Nanobody variants against the gas vesicle synthesis protein GvpO

The binder, a 126-residue nanobody, covers a surface of GvpO from Eubacteriales made of a short stretch of strand, the loop leading into it, and a neighbouring hydrophobic patch on a helix. All structures and binding outcomes here are computed predictions, not laboratory measurements.

Target sequence: MLIQKVITVVTEFFNEVLKKSGSVIAVAPQQDEGWKVQIEVAEDTEYMRKRARDDLMALYEVTVDRELQITSFERLSLRERDVR

Starting design: QVQLVESGGGLVQPGGSLRLSCAASGFDFIPSRINWVRQPPGKGLEWVSGILVFNGLTTYADSVEGRFTIIRDNDKKMVYLQMTSLKTEDTAVYYCAKDKDGVNFYDKDPENIISEGQGTQVTVSS

Backbone model:
Amino acid sequence: MLIQKVITVVTEFFNEVLKKSGSVIAVAPQQDEGWKVQIEVAEDTEYMRKRARDDLMALYEVTVDRELQITSFERLSLRERDVR
Amino acid sequence: QVQLVESGGGLVQPGGSLRLSCAASGFDFIPSRINWVRQPPGKGLEWVSGILVFNGLTTYADSVEGRFTIIRDNDKKMVYLQMTSLKTEDTAVYYCAKDKDGVNFYDKDPENIISEGQGTQVTVSS
């Protein structure tokens, strides 16, 4: 299914190229037969490692074209993971 | 620290060829987009070409498409601009630059692209 291929491409890109583990939380088709994908990842910064804190969570927006190539990505927000 | 160091500029006649080099260090090279931007005498910055390092996709300004080729060498963390069929209008200081935040293959706005080097002068004159 094409949506599953899009999710796999984005997840593998984050794991293999950005070295960030994440979960896709949204997939939206675009007018050019591409996709906008939102993925939430744990950010591992040297600052957080030194303080032994939980991961900082980042939300990224990723553009995937109709040939399943990633053409953009941008961090939209950062937040601390809720630890209750 | 982000460093992008340009070299390879010079004086060349119209119709000639020249190859610019960009040495990158101090940032994650593979997930970046590397761009060439230029500044003609007395004018603002003009985006020329870009390459997504991680997949090799390239874009060109209309004025240089078919004449310029952007090339990556991931092992050496180098990006090149192969220029052919040079025109007097190509006279400029050429800068190697990366995107400020994230990566956008279609973004051609020099304000969203960071130039860190001193640039390299290309002069096309008969």
């Amino acid at each position: 299914m094409l949506i599953q291929k899009v999710i796999t491409v984005v997840t593998e890109f984050f794991n293999e190229v950005l070295k960030k583990s994440g979960s896709v939380i949204a997939v939206a088709p675009q007018q050019d037969e591409g996709w906008k994908v939102q993925i939430e990842v744990a950010e591992d910064t040297e600052y957080m490692r030194k303080r032994a804190r939980d991961d900082l969570m980042a939300l990224y927006e990723v553009t995937v074209d109709r040939e399943l190539q990633i053409t953009s990505f941008e961090r939209l927000s950062l937040r601390e993971r809720d630890v209750r | 620290q982000v460093q992008l160091v340009e070299s390879g500029g010079g004086l060349v006649q119209p119709g000639g060829s020249l190859r610019l080099s960009c040495a990158a260090s101090g940032f994650d090279f593979i997930p970046s987009r590397i761009n060439w931007v230029r500044q003609p005498p007395g004018k603002g910055l003009e985006w020329v070409s870009g390459i997504l390092v991680f997949n090799g996709l390239t874009t060109y300004a209309d004025s240089v498409e078919g004449r310029f080729t952007i090339i990556r060498d991931n092992d050496k963390k180098m990006v090149y601009l192969q220029m052919t069929s040079l025109k007097t209008e190509d006279t400029a200081v050429y800068y190697c630059a990366k995107d400020k935040d994230g990566v956008n293959f279609y973004d051609k706005d020099p304000e969203n692209i960071i130039s860190e080097g001193q640039g390299t002068q290309v002069t096309v004159s008969s």

Numbering runs sequentially along each chain, not by an antibody scheme. In the starting design, the binder's third hypervariable loop (CDR3) lies along the target strand. Its Val103 and Phe105 form backbone-to-backbone hydrogen bonds with target Phe73 and Thr71, respectively. CDR2 sets Phe54 among hydrophobic side chains, while its Asn55 hydrogen-bonds to the backbone of target Ile70. CDR1 meets the helix. Each design is made from, and compared with, the current lead, which at first is the starting design.

P31V replaces a CDR1 proline that rests against Val17 and Leu18 of the target helix. Engineered into the current lead, it is predicted to loosen binding greatly. No reliable bound arrangement emerges. Valine is also hydrophobic, so what is missed may be the proline ring's shape or its restraint on the loop.

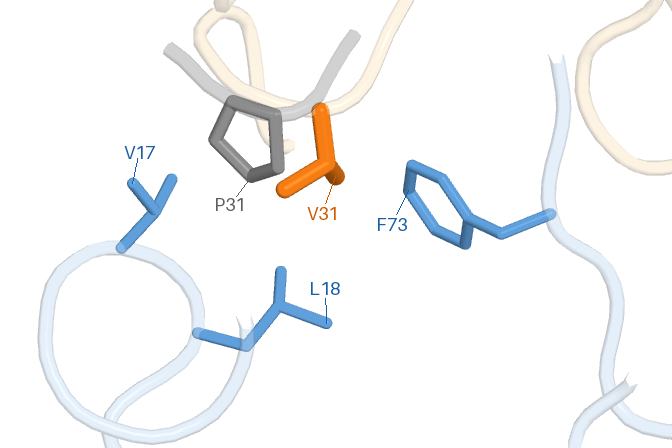
P31V beside target Val17, Leu18 and Phe73, with the old side chain gray, the new one orange and target residues blue. Each close-up shows one of several predicted models, with close polar atoms joined by dashes; the text follows the consensus of the predictions, so the two can differ.

Consider N104H, at the CDR3 residue lying against Ser72 of the target strand. Predicted affinity is sharply lowered, and the binder cannot be placed with confidence. Histidine keeps some hydrogen-bonding capacity, but its ring may not fit where the amide does.

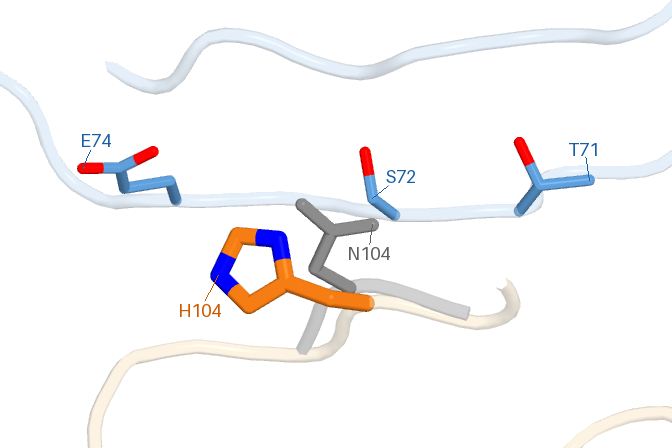
N104H with target Thr71, Ser72 and Glu74.

F105Q changes the residue that both presses on target Thr71 and pairs with its backbone. In this binder, the replacement strongly reduces modelled binding. Its new contacts are uncertain. Glutamine could make the same backbone bond, which suggests that the nonpolar side chain matters, perhaps by shielding that bond from water.

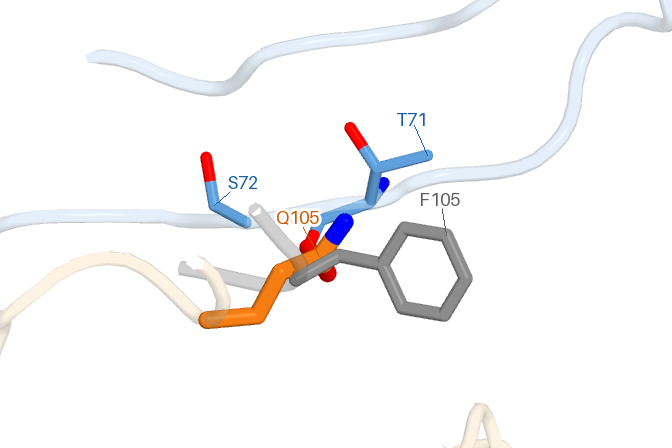
F105Q with target Thr71 and Ser72.

L52K and G102Y come together: binder Leu52 sits against target Thr71, and Gly102 only grazes target Phe73 and Glu74. Compared with the current lead, the pair is predicted to reduce affinity severely. The complex is poorly defined. A partly buried lysine or a crowded tyrosine could be responsible, and this design does not separate them.

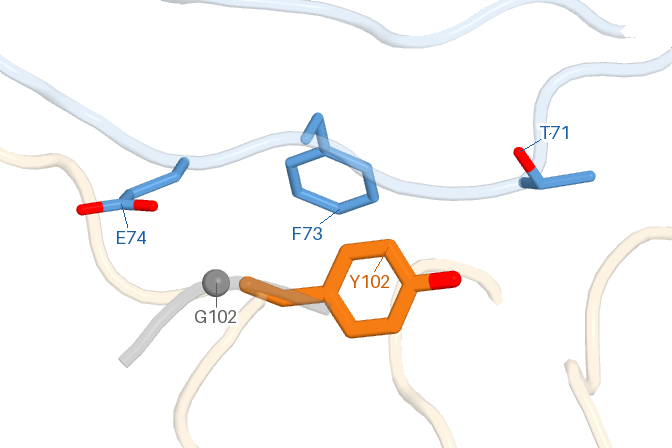
G102Y laid onto the earlier design's pose, with target Thr71, Phe73 and Glu74.

L52Y and F54V both alter CDR2, where Leu52 meets target Thr71 and Phe54 nestles among target Phe13, Ile70 and Phe73. Following these replacements, the computed complex is much less stable, with no dependable geometry. Valine probably underfills the hydrophobic patch, though the larger residue at 52 may also interfere.

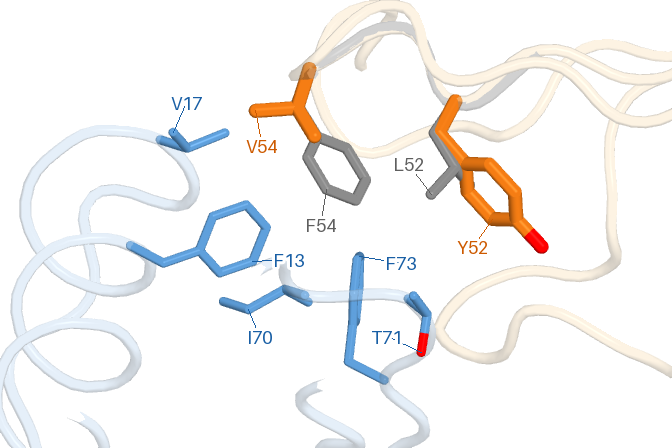
F54V and L52Y laid onto the earlier design's pose, with target Phe13, Val17, Ile70, Thr71 and Phe73.

V103Y enlarges the residue that engages target Phe73 through both backbone and side chain. Carrying it, the modelled complex appears far less stable than the current lead. The binder's position is unresolved. Valine favours an extended backbone, and a bulky ring might keep the paired strands apart.

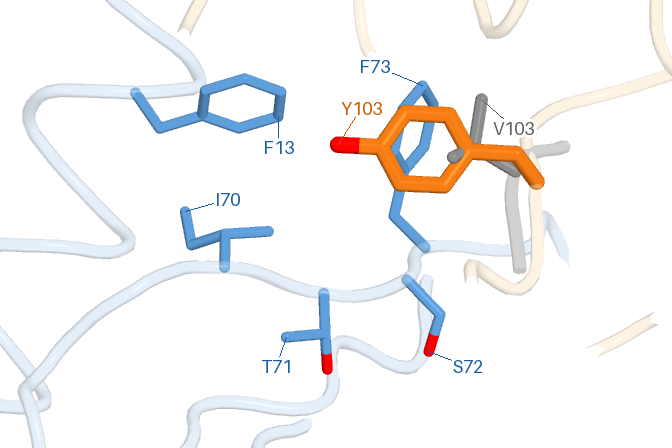
V103Y with target Phe13, Ile70, Thr71, Ser72 and Phe73.

N104F puts a nonpolar ring in place of the asparagine beside target Ser72. Built into the current lead, it loosens predicted binding markedly. No trustworthy contacts can be read, but added bulk and lost polarity plausibly make a poor match for a small hydroxyl-bearing neighbour.

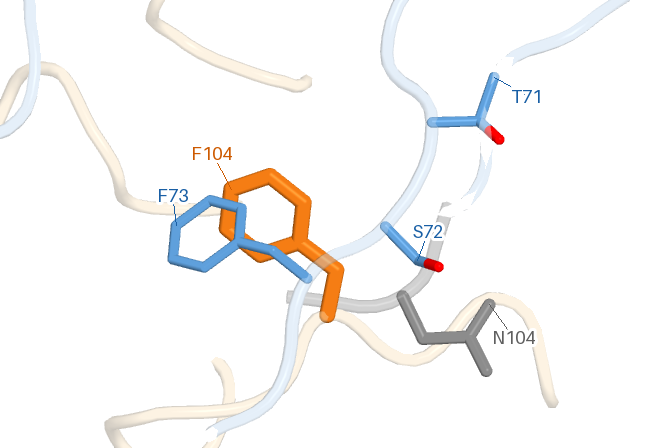
N104F laid onto the earlier design's pose, with target Thr71, Ser72 and Phe73.

Take G102R, at the glycine that skims target Phe73 and Glu74. Relative to the current lead, expected affinity is much lower. Arginine might in principle pair with Glu74, but no convincing complex forms. The loop may need glycine's small size or its backbone freedom.

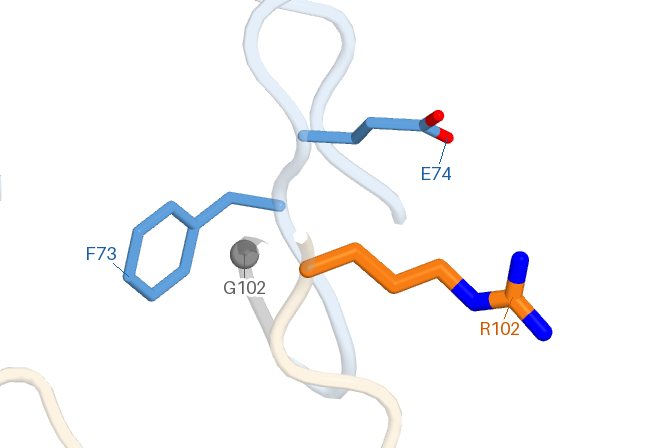
G102R with target Phe73 and Glu74.

N104A trims the side chain that contacts target Ser72 to a methyl group. In this binder, it greatly reduces predicted binding and leaves the placement uncertain. Since both smaller and larger residues fare badly, crowding alone is no explanation, and the amide's particular shape and polarity probably matter.

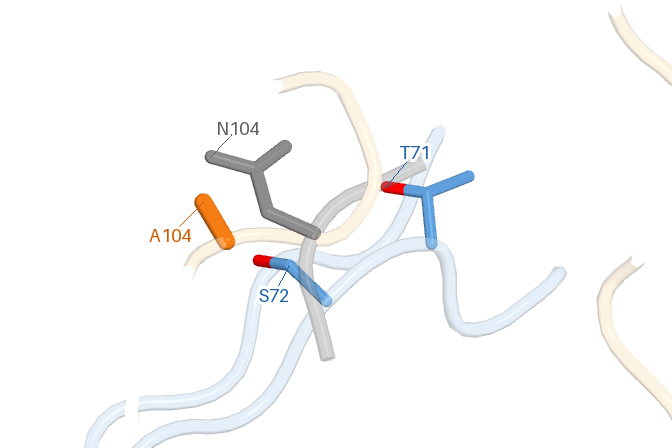
N104A laid onto the earlier design's pose, with target Thr71 and Ser72.

I30L changes a CDR1 residue that only just reaches target Val17. Compared with the current lead, it is predicted to enhance affinity, and it is carried forward. Leu30 now packs against Val17, although binder Leu52 loses its contact with target Thr71. Moving the side chain's branch outward likely helps it reach the helix.

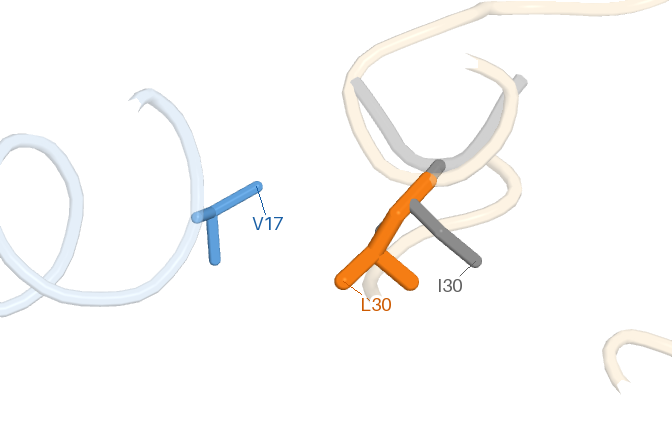
I30L with target Val17.

F105N puts a short amide where phenylalanine covers target Thr71 and bonds to its backbone. Following this replacement, the predicted complex is far less stable, and its interface cannot be assigned. As with glutamine, a polar side chain seems a poor substitute for nonpolar contact with the threonine.

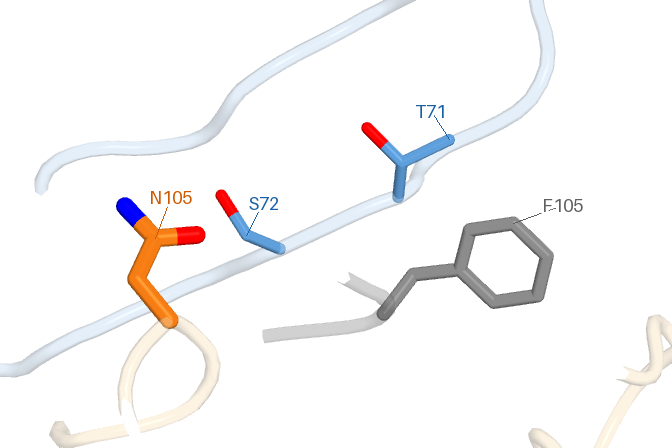
F105N laid onto the earlier design's pose, with target Thr71 and Ser72.

I113L lies late in CDR3, where isoleucine has no consistent contact with the target. Carrying it, the computed complex appears more stable, and this design becomes the current lead. Leucine makes no lasting contact either, so the interface does not explain the gain.

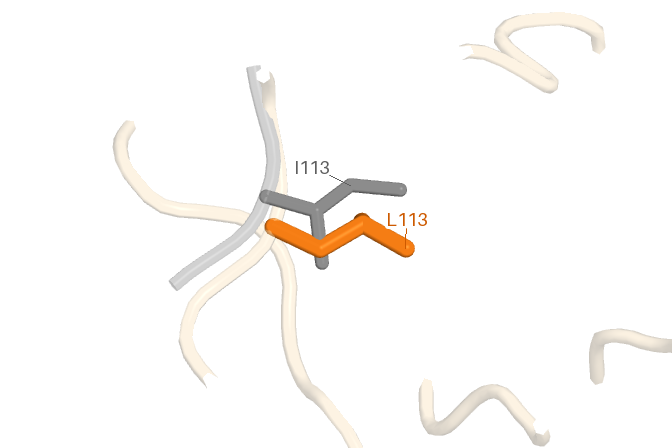
I113L, with no target residue close enough to be drawn.

L30V and N104S shorten the residues touching target Val17 and Ser72, respectively. Introduced into the current lead, they are predicted to loosen binding drastically. No clear docking results. The other replacements at 104 make serine a suspect, but valine may also fall short of the helix.

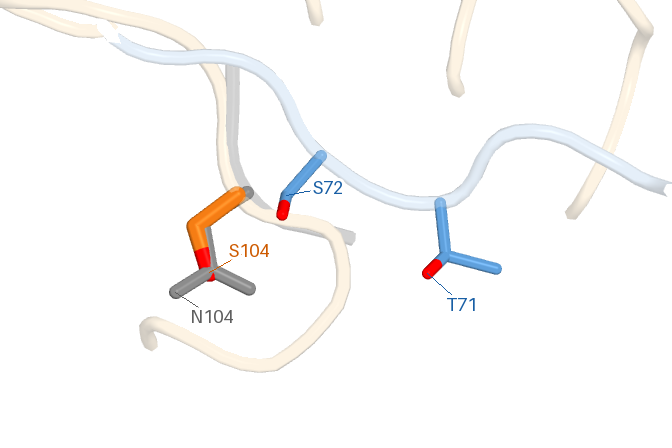
N104S with target Thr71 and Ser72.

Consider Y106T, at a CDR3 tyrosine that merely brushes target Thr71. Computed affinity is lowered by a wide margin, and the binding mode becomes unclear. So light a contact hardly accounts for this, though the ring might help support the loop.

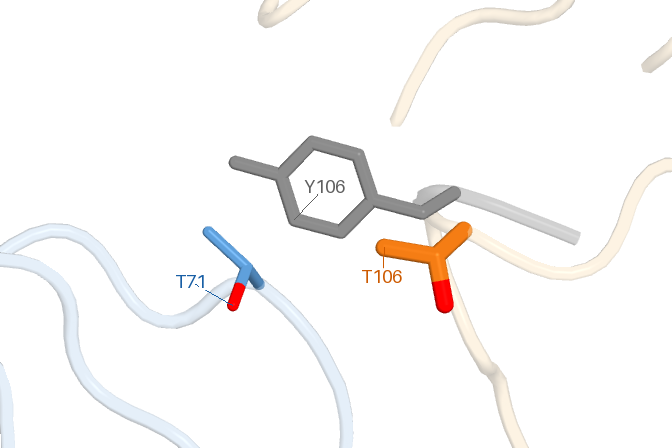
Y106T with target Thr71.

G102D adds an acid where glycine lightly touches target Phe73 and Glu74. In this binder, it reduces modelled binding steeply, leaving no credible arrangement. Repulsion from Glu74 is possible, but arginine fares badly too, so a need for glycine itself is the simpler inference.

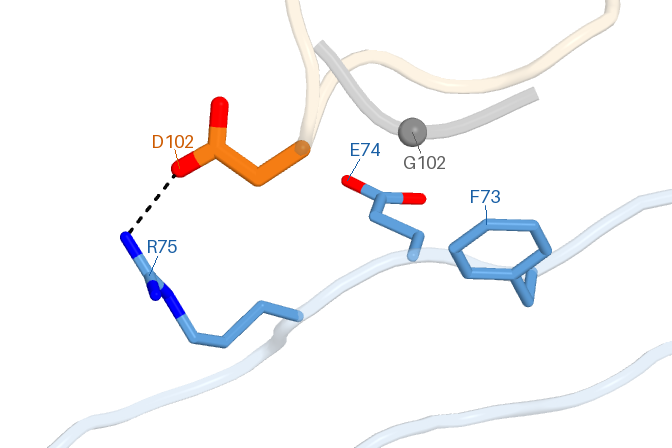
G102D with target Phe73, Glu74 and Arg75.

L57R and Y106K replace the CDR2 leucine resting on Gln69 of the target loop and the tyrosine at the fringe of target Thr71. Together they are predicted to reduce affinity far below the current lead's. Neither new side chain can be located reliably. Losing the tyrosine may suffice, given Y106T, so the arginine's effect is unknown.

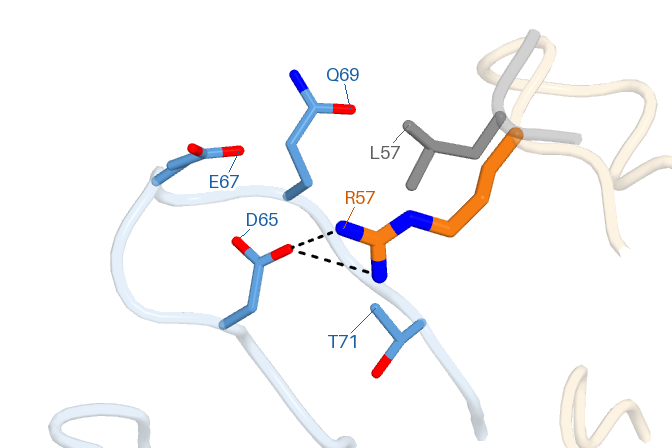
L57R with target Asp65, Glu67, Gln69 and Thr71.

F105L and I114T change the phenylalanine paired with target Thr71 and a CDR3 isoleucine with no persistent target contact. Following them, the modelled complex is more stable, and both enter the current lead. Leu105 keeps the backbone bond and side-chain contact, and binder Tyr106 now settles against Thr71 too. The smaller leucine may make room for it, although the gain cannot be assigned to either replacement alone.

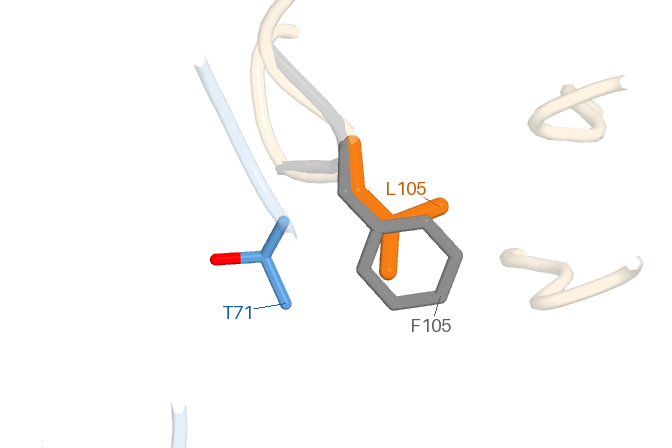
F105L with target Thr71.

L57P replaces the leucine lying against target Gln69. Carrying it, the predicted complex appears much less stable than the current lead, with no well-defined interface. Proline shortens the side chain's reach and removes a backbone hydrogen-bond donor, which may distort CDR2.

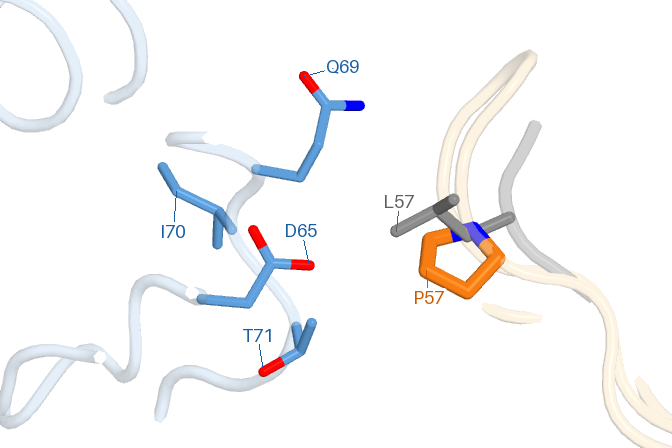
L57P laid onto the earlier design's pose, with target Asp65, Gln69, Ile70 and Thr71.

The best design overall carries I30L, F105L, I113L and I114T. It is predicted to bind far better than the starting design, through a confidently modelled interface.

Final design: QVQLVESGGGLVQPGGSLRLSCAASGFDFLPSRINWVRQPPGKGLEWVSGILVFNGLTTYADSVEGRFTIIRDNDKKMVYLQMTSLKTEDTAVYYCAKDKDGVNLYDKDPENLTSEGQGTQVTVSS

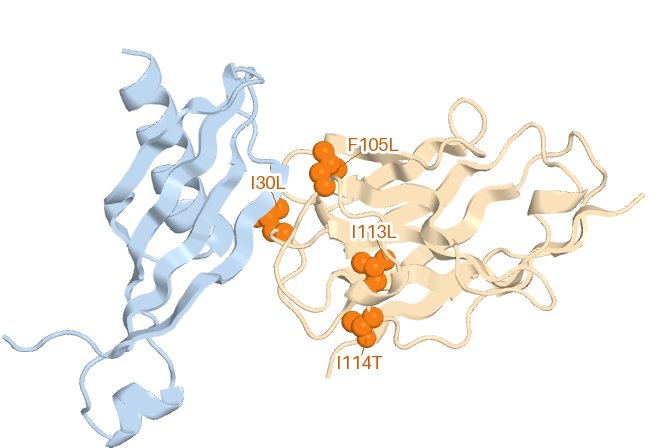
The whole final complex, with the target pale blue, the binder pale orange and side chains that differ from the start as orange spheres.

The predictions favour a binder that pairs its backbone with the target strand at Thr71 and Phe73. In CDR3, that goes with glycine at 102, a compact valine at 103, asparagine at 104 against target Ser72, and a hydrophobic leucine or phenylalanine at 105, with Tyr106 beside it on target Thr71. On the helix, they favour binder Leu30 against target Val17, and Pro31 against both Val17 and Leu18. In the final CDR2, the aromatic Phe54 covers target Phe13 and Ile70, Asn55 bonds to the Ile70 backbone, Leu57 meets target Gln69, and Leu52 again touches target Thr71. The preferences at binder positions 52 and 54 rest only on paired replacements, and 55 is untested.

The predictions argue against polar amides at binder position 105, a large ring at 103, charged side chains at 102, proline at 57, and giving up Pro31, Asn104 or Tyr106. They favour modest exchanges among hydrophobic side chains, including leucine at 113 outside the contact surface, that leave the strand pairing intact.